The target was a DUF2007 domain-containing protein from a candidate division WOR-3 bacterium.

Target sequence (residues unprefixed): MALKVLYKPKSEIEAITIQSFLESIGIKAFIRSYDLPYFDGIAKMMKAHWGEILVAEEDFEKANEFLKEFLSEKND

Starting antibody Fv (heavy chain H:, light chain L:, each numbered sequentially): VH: QVQLVESGAEVKKPGSSVKVSCKASGGTLYRDYISWVRQAPGQGPEWMGGIVSKHGLIKYAPKFQGRVTITADDFAGTVYMELSSLRSEDTAMYYCAKVPYRKLRIYMDVWGKGTTVTVSS VL: QSVLTQPPSVSAAPGQKVTISCSGSSSEYWLAPLSWYQQLPGTAPKLLIYDGTKRPSGIPDRFSGSKSGTSATLGITGLQTGDEADYYCGTVDASLSTPWVFGGGTKLTVL

Predicted starting complex, target first:
């Protein structure tokens, strides 16, 4: 299974929220944090993002379209 | 405000199937994340599955996998839930509910009034 | 046997306050999308609280939600007889085989 980066969340909470949402409707999602233990404090301050959310390549198009709607500030 | 209406109450025999519809007042459900939830007498809600027709996304709860089918008729603006091989323990109130999916929000905002399915011999 | 645990019942007199707890797994992540629902007798559930603490438009501020550790609490002040209902917590948790889960409910009696 080839994985593709879908989104780069700014926090662990955002990552889990998005993963839970995608999986609630059947899109399997994986989380990978940017964990740099020996530079943890400095590296985190310099990064814009906490990590990555990945999906299978065959799910990317659907997941991306659906996620854009989930993140949108527009009302339904 | 949008309202959701399920089809009328049904009495079914064990082993048969039931198909419940869900329709929005003044609109379509094509773009909506619609969940199906049931509630047996005296118990809490139990999620059965959900659909987002626009994206071709459907998920079933493992407990109902193989017995439940959720579909949509985009022209009629209607979502359906069919539960097969009915047993007495399937007697419950059945709801459709809308999940708003903007601004990172995940909850069931609008619930239909519900419809009773009674399974008895 | 609900994944989310609630007390089966609570009671208080009109004008008083009551709290209803909801306890889940040792993980704290299920609390972020936690919601509370009111179900008046013979009616469908109605959303009271979303994201653990926020009220939708039309819900009076005597209903409040809070989170602490791995537990969530619904608070109701100024109790009215019309508040007699069943109350449910619910959430989405990707770590579970069934992503949407609800508590077993708490029956509130206003004496």
């Amino acid at each position: 299974m080839a994985l593709k980066v879908l989104y780069k969340p700014k926090s662990e909470i955002e990552a889990i929220t998005i993963q839970s949402f995608l999986e609630s409707i059947g899109i399997k999602a994986f989380i990978r944090s940017y964990d740099l233990p020996y530079f943890d404090g400095i590296a985190k301050m310099m990064k814009a993002h906490w990590g990555e959310i990945l999906v299978a390549e065959e799910d990317f198009e659907k997941a991306n379209e659906f996620l854009k709607e989930f993140l949108s500030e527009k009302n339904d | 405000q949008v309202q959701l209406v399920e089809s009328g109450a049904e009495v079914k025999k064990p082993g048969s199937s039931v198909k419940v519809s869900c329709k929005a007042s003044g609109g379509t459900l094509y773009r909506d994340y619609i969940s199906w939830v049931r509630q047996a007498p005296g118990q809490g809600p139990e999620w059965m599955g959900g659909i987002v027709s626009k994206h071709g996304l459907i998920k079933y709860a493992p407990k109902f996998q193989g017995r439940v089918t959720i579909t949509a008729d985009d022209f009629a603006g209607t979502v359906y839930m069919e539960l097969s091989s009915l047993r007495s323990e399937d007697t419950a109130m059945y709801y459709c509910a809308k999940v708003p999916y903007r601004k990172l929000r995940i909850y069931m905002d609008v619930w239909g009034k519900g419809t009773t399915v009674t399974v008895s011999s | 046997q609900s994944v989310l645990t609630q007390p089966p019942s609570v009671s208080a007199a009109p004008g008083q306050k009551v709290t209803i707890s909801c306890s889940g797994s040792s993980s704290e992540y299920w609390l972020a999308p936690l919601s509370w629902y009111q179900q008046l007798p013979g009616t469908a559930p109605k959303l009271l609280i979303y994201d653990g603490t926020k009220r939708p438009s039309g819900i009076p501020d005597r209903f409040s939600g809070s989170k602490s550790g791995t537990s969530a609490t619904l608070g109701i002040t100024g109790l009215q007889t019309g508040d007699e209902a069943d109350y449910y917590c619910g959430t989405v948790d990707a770590s579970l085989s069934t992503p949407w889960v609800f508590g077993g409910g708490t029956k509130l009696t206003v004496l």

All structures and binding changes were computed predictions, not laboratory measurements.

The first candidate combined H:Y101F+H:K103D in CDR-H3. H:Tyr101 had packed against target Phe21, Phe66 and Phe70 and hydrogen-bonded to Glu69; H:Lys103 had bonded to Asn75 and, backbone to backbone, to Phe70 and Ser72. Carrying both substitutions, the binder was predicted to bind worse than the reference (the best design so far). H:Phe101 kept the packing without the hydrogen bond, H:Asp103 hardly reached the target, and neighbouring polar contacts disappeared. Aspartate may have suited this acidic stretch poorly, although neither substitution was tested alone.

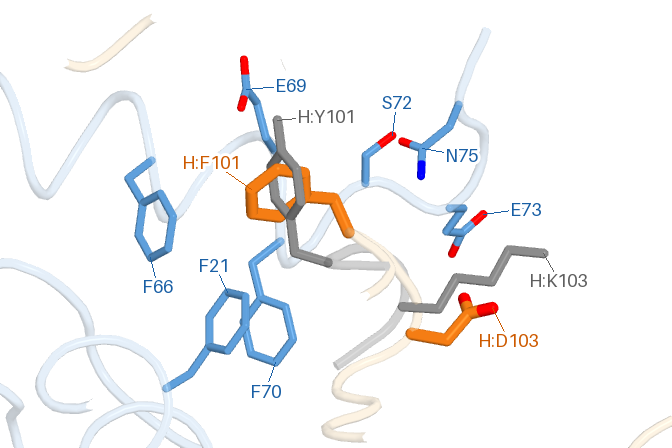
H:Y101F+H:K103D near target Glu69, Phe70 and Asn75, with old side chains gray, new ones orange and target residues blue. These views use one predicted model apiece and draw its polar contacts as dashes; some don't hold up in repeat predictions, and the text doesn't count them.

H:Y33A truncated a CDR-H1 tyrosine that had rested on Phe21 and Ile25 and hydrogen-bonded to Ser24. It rendered the binder far less potent in the prediction. No reliable complex emerged, suggesting that the ring and its hydroxyl together anchored the antibody.

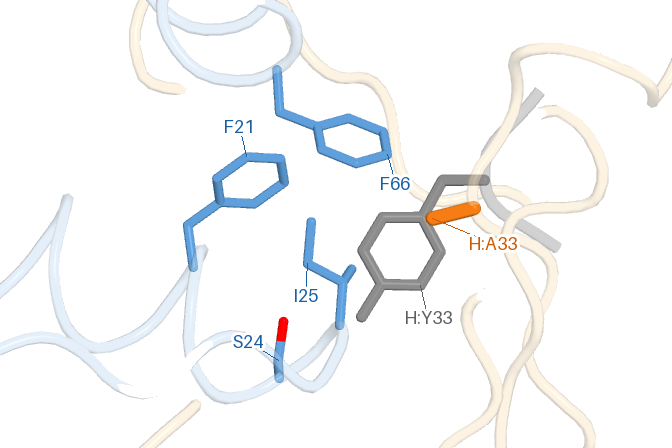
H:Y33A near target Phe21, Ser24 and Ile25.

H:Y101F+H:L104I again removed the hydroxyl bonded to Glu69 and also altered H:Leu104, which had contacted Ile18, Phe70 and Leu71 and formed a backbone bond with Phe70. Judged against the reference, the pair conferred greatly diminished predicted binding. The binder could not be placed with confidence. Branching nearer the backbone may have distorted the loop, but the isoleucine's share was unresolved.

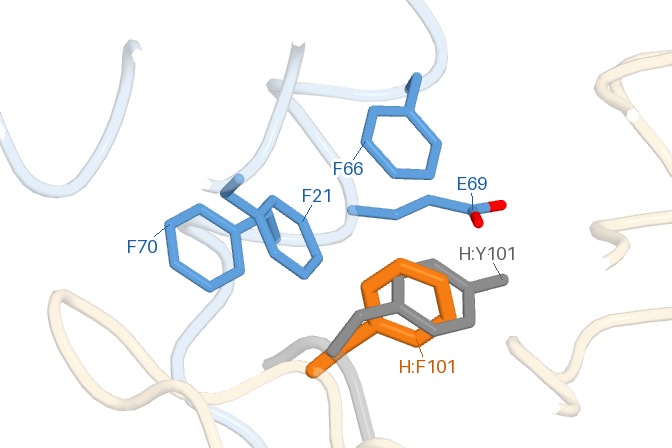
H:Y101F near target Phe21, Phe66, Glu69 and Phe70.

H:L57I+H:R102N changed a CDR-H2 leucine touching Ile25, Ile27 and Phe66 and a CDR-H3 arginine salt-bridged to Asp76. With these substitutions, the binder was expected to bind worse than the reference. H:Ile57 traded Ile27 for Lys62, while H:Asn102 met Ser72 and the Lys74 backbone. The lost charge pair or the looser packing of nearby CDR-H2 residues could have been responsible.

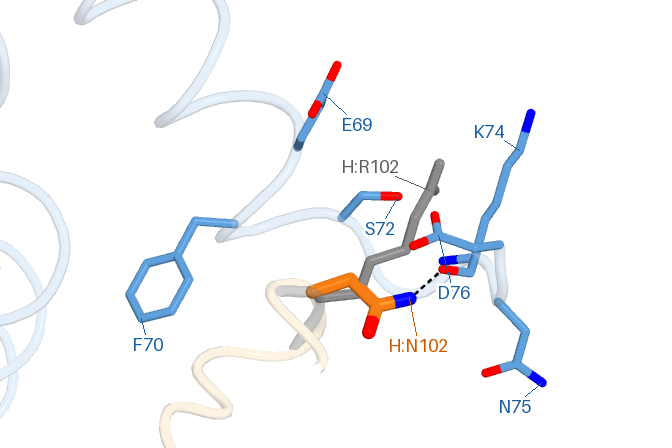
H:R102N near target Ser72, Lys74 and Asp76.

H:I58T+L:P33L replaced a CDR-H2 isoleucine that had only grazed Ile25 and a CDR-L1 proline without stable target contact. The pair rendered the binder more potent in the model and was carried forward. H:Thr58 stayed peripheral, whereas L:Leu33 packed against Thr17, which H:Leu104 now also reached. Added nonpolar coverage of this helix was a plausible explanation, though the substitutions were not separated.

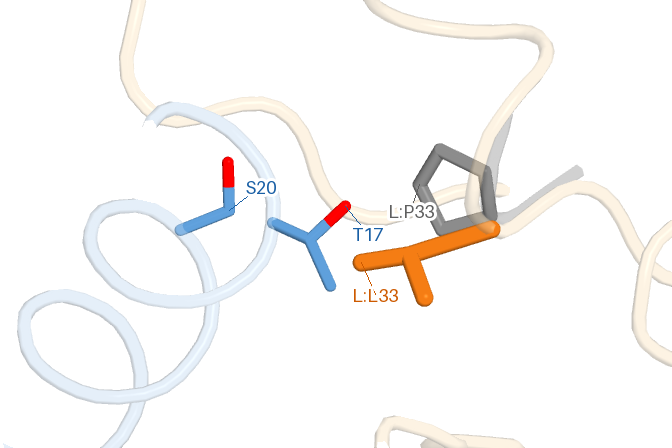
L:P33L near target Thr17 and Ser20.

H:R31Y+L:V92Y introduced tyrosines at a CDR-H1 position with no persistent contact and a CDR-L3 position that had packed against Ser20. Relative to the reference, they conferred sharply reduced predicted binding. No dependable pose was obtained. A large ring may not have fitted where valine met the helix, but an effect of H:Tyr31 could not be excluded.

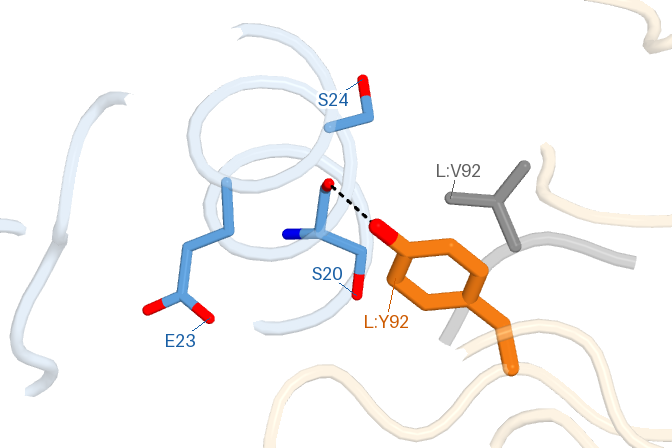
L:V92Y near target Ser20, Glu23 and Ser24.

H:L57A shortened the leucine that by then touched Ile25, Ile27, Lys62 and Phe66. Carrying it, the binder was predicted to bind better, and it became the reference. H:Ala57 retained only Phe66, but H:Leu104 gained contact with Glu14 and L:Tyr29 with Ile13. Since the gain accompanied less local packing, the smaller side chain may have let the antibody settle more favorably elsewhere.

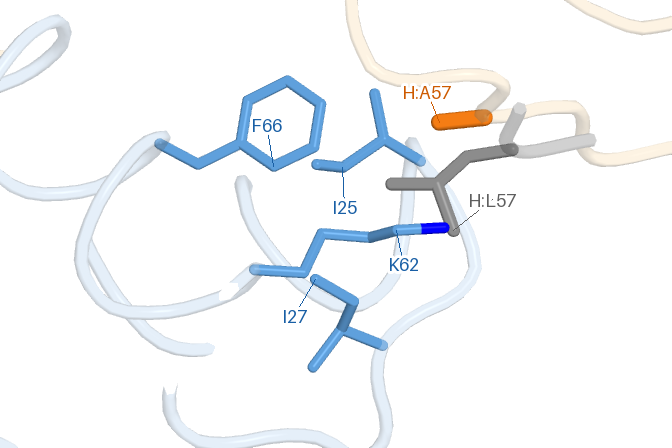
H:L57A near target Ile25, Ile27, Lys62 and Phe66.

H:Y33R+H:V52I exchanged the tyrosine at Phe21, Ser24 and Ile25 and enlarged a CDR-H2 valine lying against Phe66. The combination rendered the binder much less potent by prediction. As with H:Y33A, no credible complex formed. Flexible, charged arginine was probably a poor replacement for a ring on this largely hydrophobic patch; the effect of H:Ile52 remained unknown.

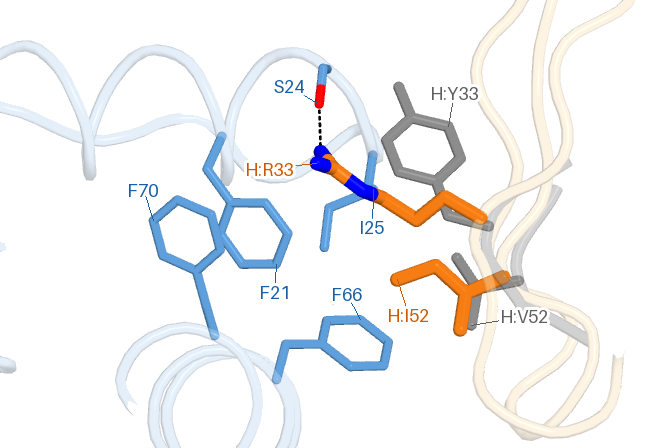
H:Y33R+H:V52I near target Phe21, Ser24, Ile25 and Phe66.

H:P100Y+L:A32K altered a CDR-H3 proline lacking steady contact and a CDR-L1 alanine that had just brushed Ile13. Judged against the reference, the pair conferred improved computed binding, and both were retained. H:Tyr100 hydrogen-bonded to Asn75 and L:Lys32 packed against Ile13, although H:Tyr101 left Phe66. The longer side chains appeared to extend the interface at its edges, and either could have supplied the gain.

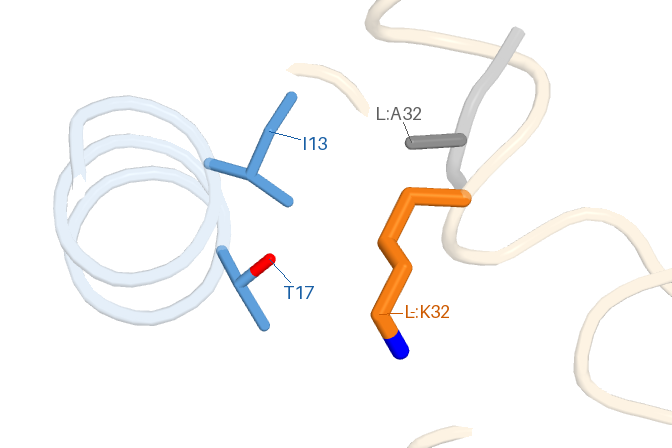
L:A32K near target Ile13 and Thr17.

H:H55K+H:R105Y replaced a CDR-H2 histidine, which had contacted Lys62 and Phe66 and hydrogen-bonded to Glu65, and a CDR-H3 arginine that had skimmed Phe70. So modified, the binder was predicted to bind like the reference, which was kept. H:Lys55 formed a salt bridge with Glu65 and still met Phe66; H:Tyr105 remained marginal. One polar interaction had seemingly been exchanged for another of similar value.

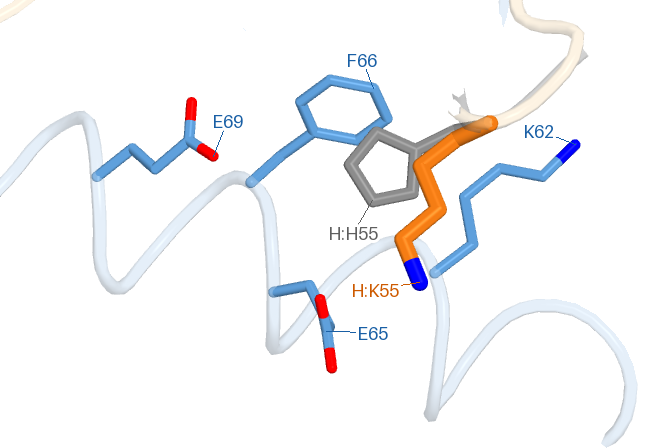
H:H55K near target Lys62, Glu65 and Phe66.

H:H55F+L:L33F placed phenylalanines at the histidine bonded to Glu65 and the leucine covering Thr17. This rendered the binder less potent in the calculation. Both rings kept their predecessors' packing partners and the H:Phe55 backbone bonded to Lys62, but the hydrogen bonds to Glu65 and from H:Tyr100 to Asn75 vanished. Those losses, or extra bulk over Thr17, may have contributed.

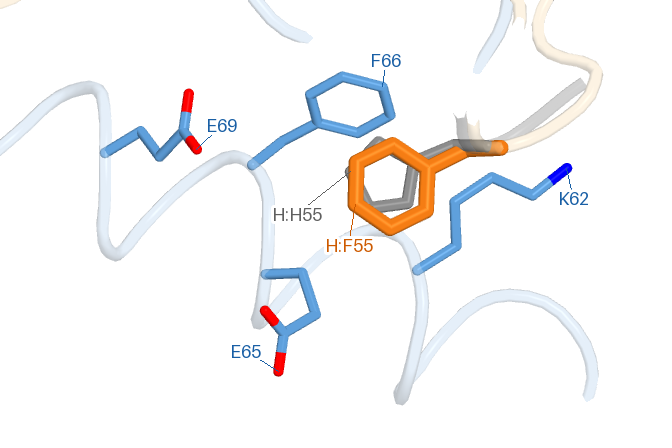
H:H55F near target Lys62, Glu65 and Phe66.

H:K59L removed the charge from a CDR-H2 residue lying across Ser24, Ile25 and Gly26. Against the reference, it conferred essentially no change in predicted binding and was not adopted. Leucine touched the same residues, implying that the lysine had mainly provided packing. The H:Arg102 salt bridge to Asp76 was also lost without net cost, while H:His55 gained a bond to Glu69.

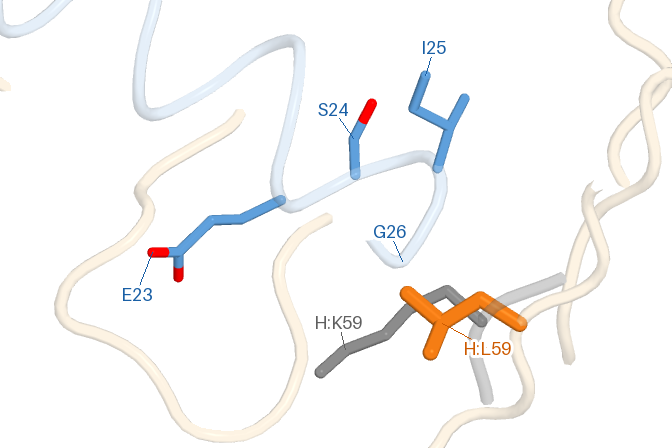
H:K59L near target Ser24, Ile25 and Gly26.

H:Y33T+H:R102K changed the tyrosine bonded to Ser24 and the arginine that contacted Glu69 and paired with Asp76. Carrying them, the binder was modelled as binding worse than the reference. H:Lys102 preserved the salt bridge, but H:Thr33 scarcely reached Ile25, and H:Tyr101 lost its bond to Glu69. Given the earlier results at H:33, the missing ring was the likelier cause.

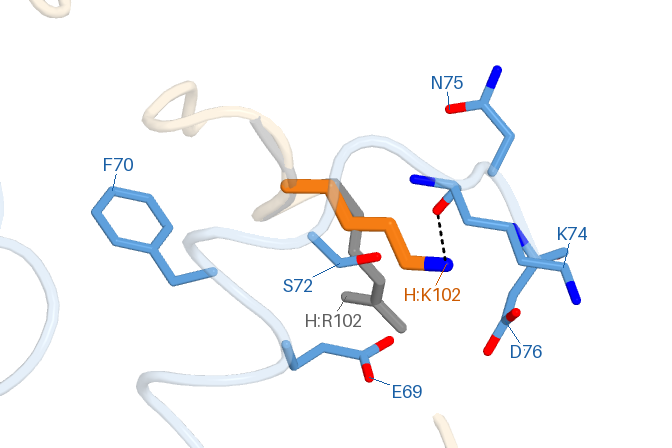
H:R102K near target Glu69, Lys74 and Asp76.

H:T58V+H:K59P altered the threonine bordering Ile25 and Gly26 and the lysine spanning Ser24 to Gly26. The pair rendered the binder neither more nor less potent in the prediction and was not kept. H:Val58 made no lasting contact, while H:Pro59 still met Ser24 and Ile25. Reduced packing by H:Tyr33 may have been offset by new CDR-L3 contacts with Glu23.

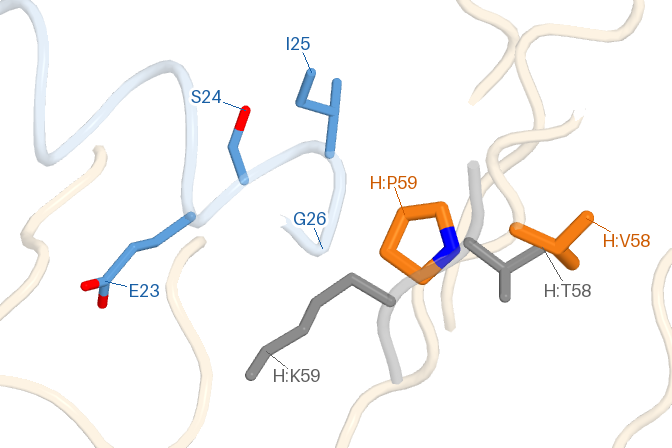
H:T58V+H:K59P near target Glu23, Ser24, Ile25 and Gly26.

H:H55F+H:R102K revisited the histidine at Glu65 and the arginine at Glu69 and Asp76. Judged against the reference, it conferred no appreciable change in expected binding, and the reference stood. H:Phe55 maintained the packing and H:Lys102 formed salt bridges with Glu69 and Asp76, while H:Tyr101 regained Phe66 but lost its Glu69 bond. This apparent tolerance pointed toward L:L33F and H:Y33T as the liabilities in the earlier pairings, without proving it.

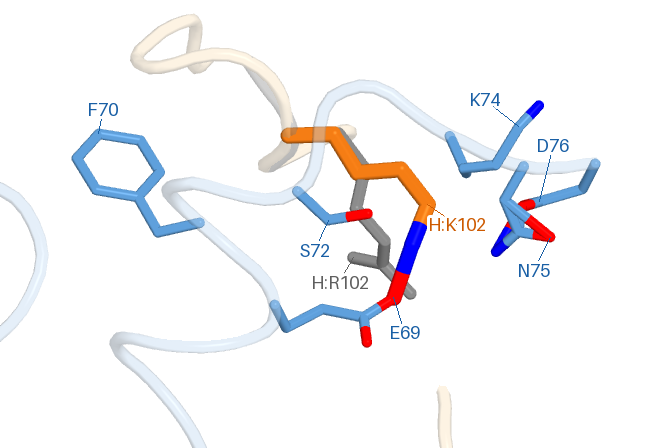
H:R102K near target Glu69, Asn75 and Asp76.

The best design carried H:L57A+H:I58T+H:P100Y+L:A32K+L:P33L and was predicted to bind far better than the starting Fv, with a confidently modelled interface.

Final sequence: VH: QVQLVESGAEVKKPGSSVKVSCKASGGTLYRDYISWVRQAPGQGPEWMGGIVSKHGATKYAPKFQGRVTITADDFAGTVYMELSSLRSEDTAMYYCAKVYYRKLRIYMDVWGKGTTVTVSS VL: QSVLTQPPSVSAAPGQKVTISCSGSSSEYWLKLLSWYQQLPGTAPKLLIYDGTKRPSGIPDRFSGSKSGTSATLGITGLQTGDEADYYCGTVDASLSTPWVFGGGTKLTVL

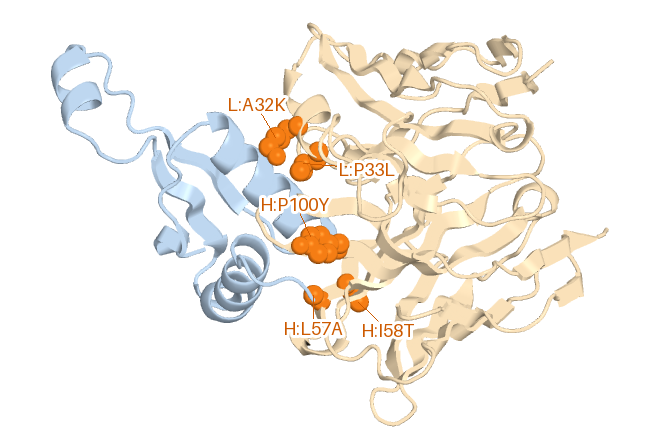
The final complex, with the target pale blue, the binder pale orange and side chains differing from the start shown as orange spheres.

Overall, the predictions favored a binder covering the target's hydrophobic helical surface and making polar contacts along its acidic C-terminal tail. Tyrosine at H:33, against Phe21, Ser24 and Ile25, was the clearest requirement. They also favored retaining H:Tyr101, H:Lys103 and H:Leu104 around Phe70, and a positive residue at H:102 near Glu69 and Asp76, although this evidence came from paired substitutions and individual polar bonds were sometimes dispensable.

Predicted gains came with a small side chain at H:57 and, in pairs, with leucine at L:33 over Thr17, lysine at L:32 against Ile13 and tyrosine at H:100 reaching Asn75. H:55 and H:59 accepted varied side chains that preserved packing. The predictions argued against replacing H:Tyr33 and, more tentatively, against phenylalanine at H:101, aspartate at H:103, isoleucine at H:104 and aromatic bulk at L:33 or L:92.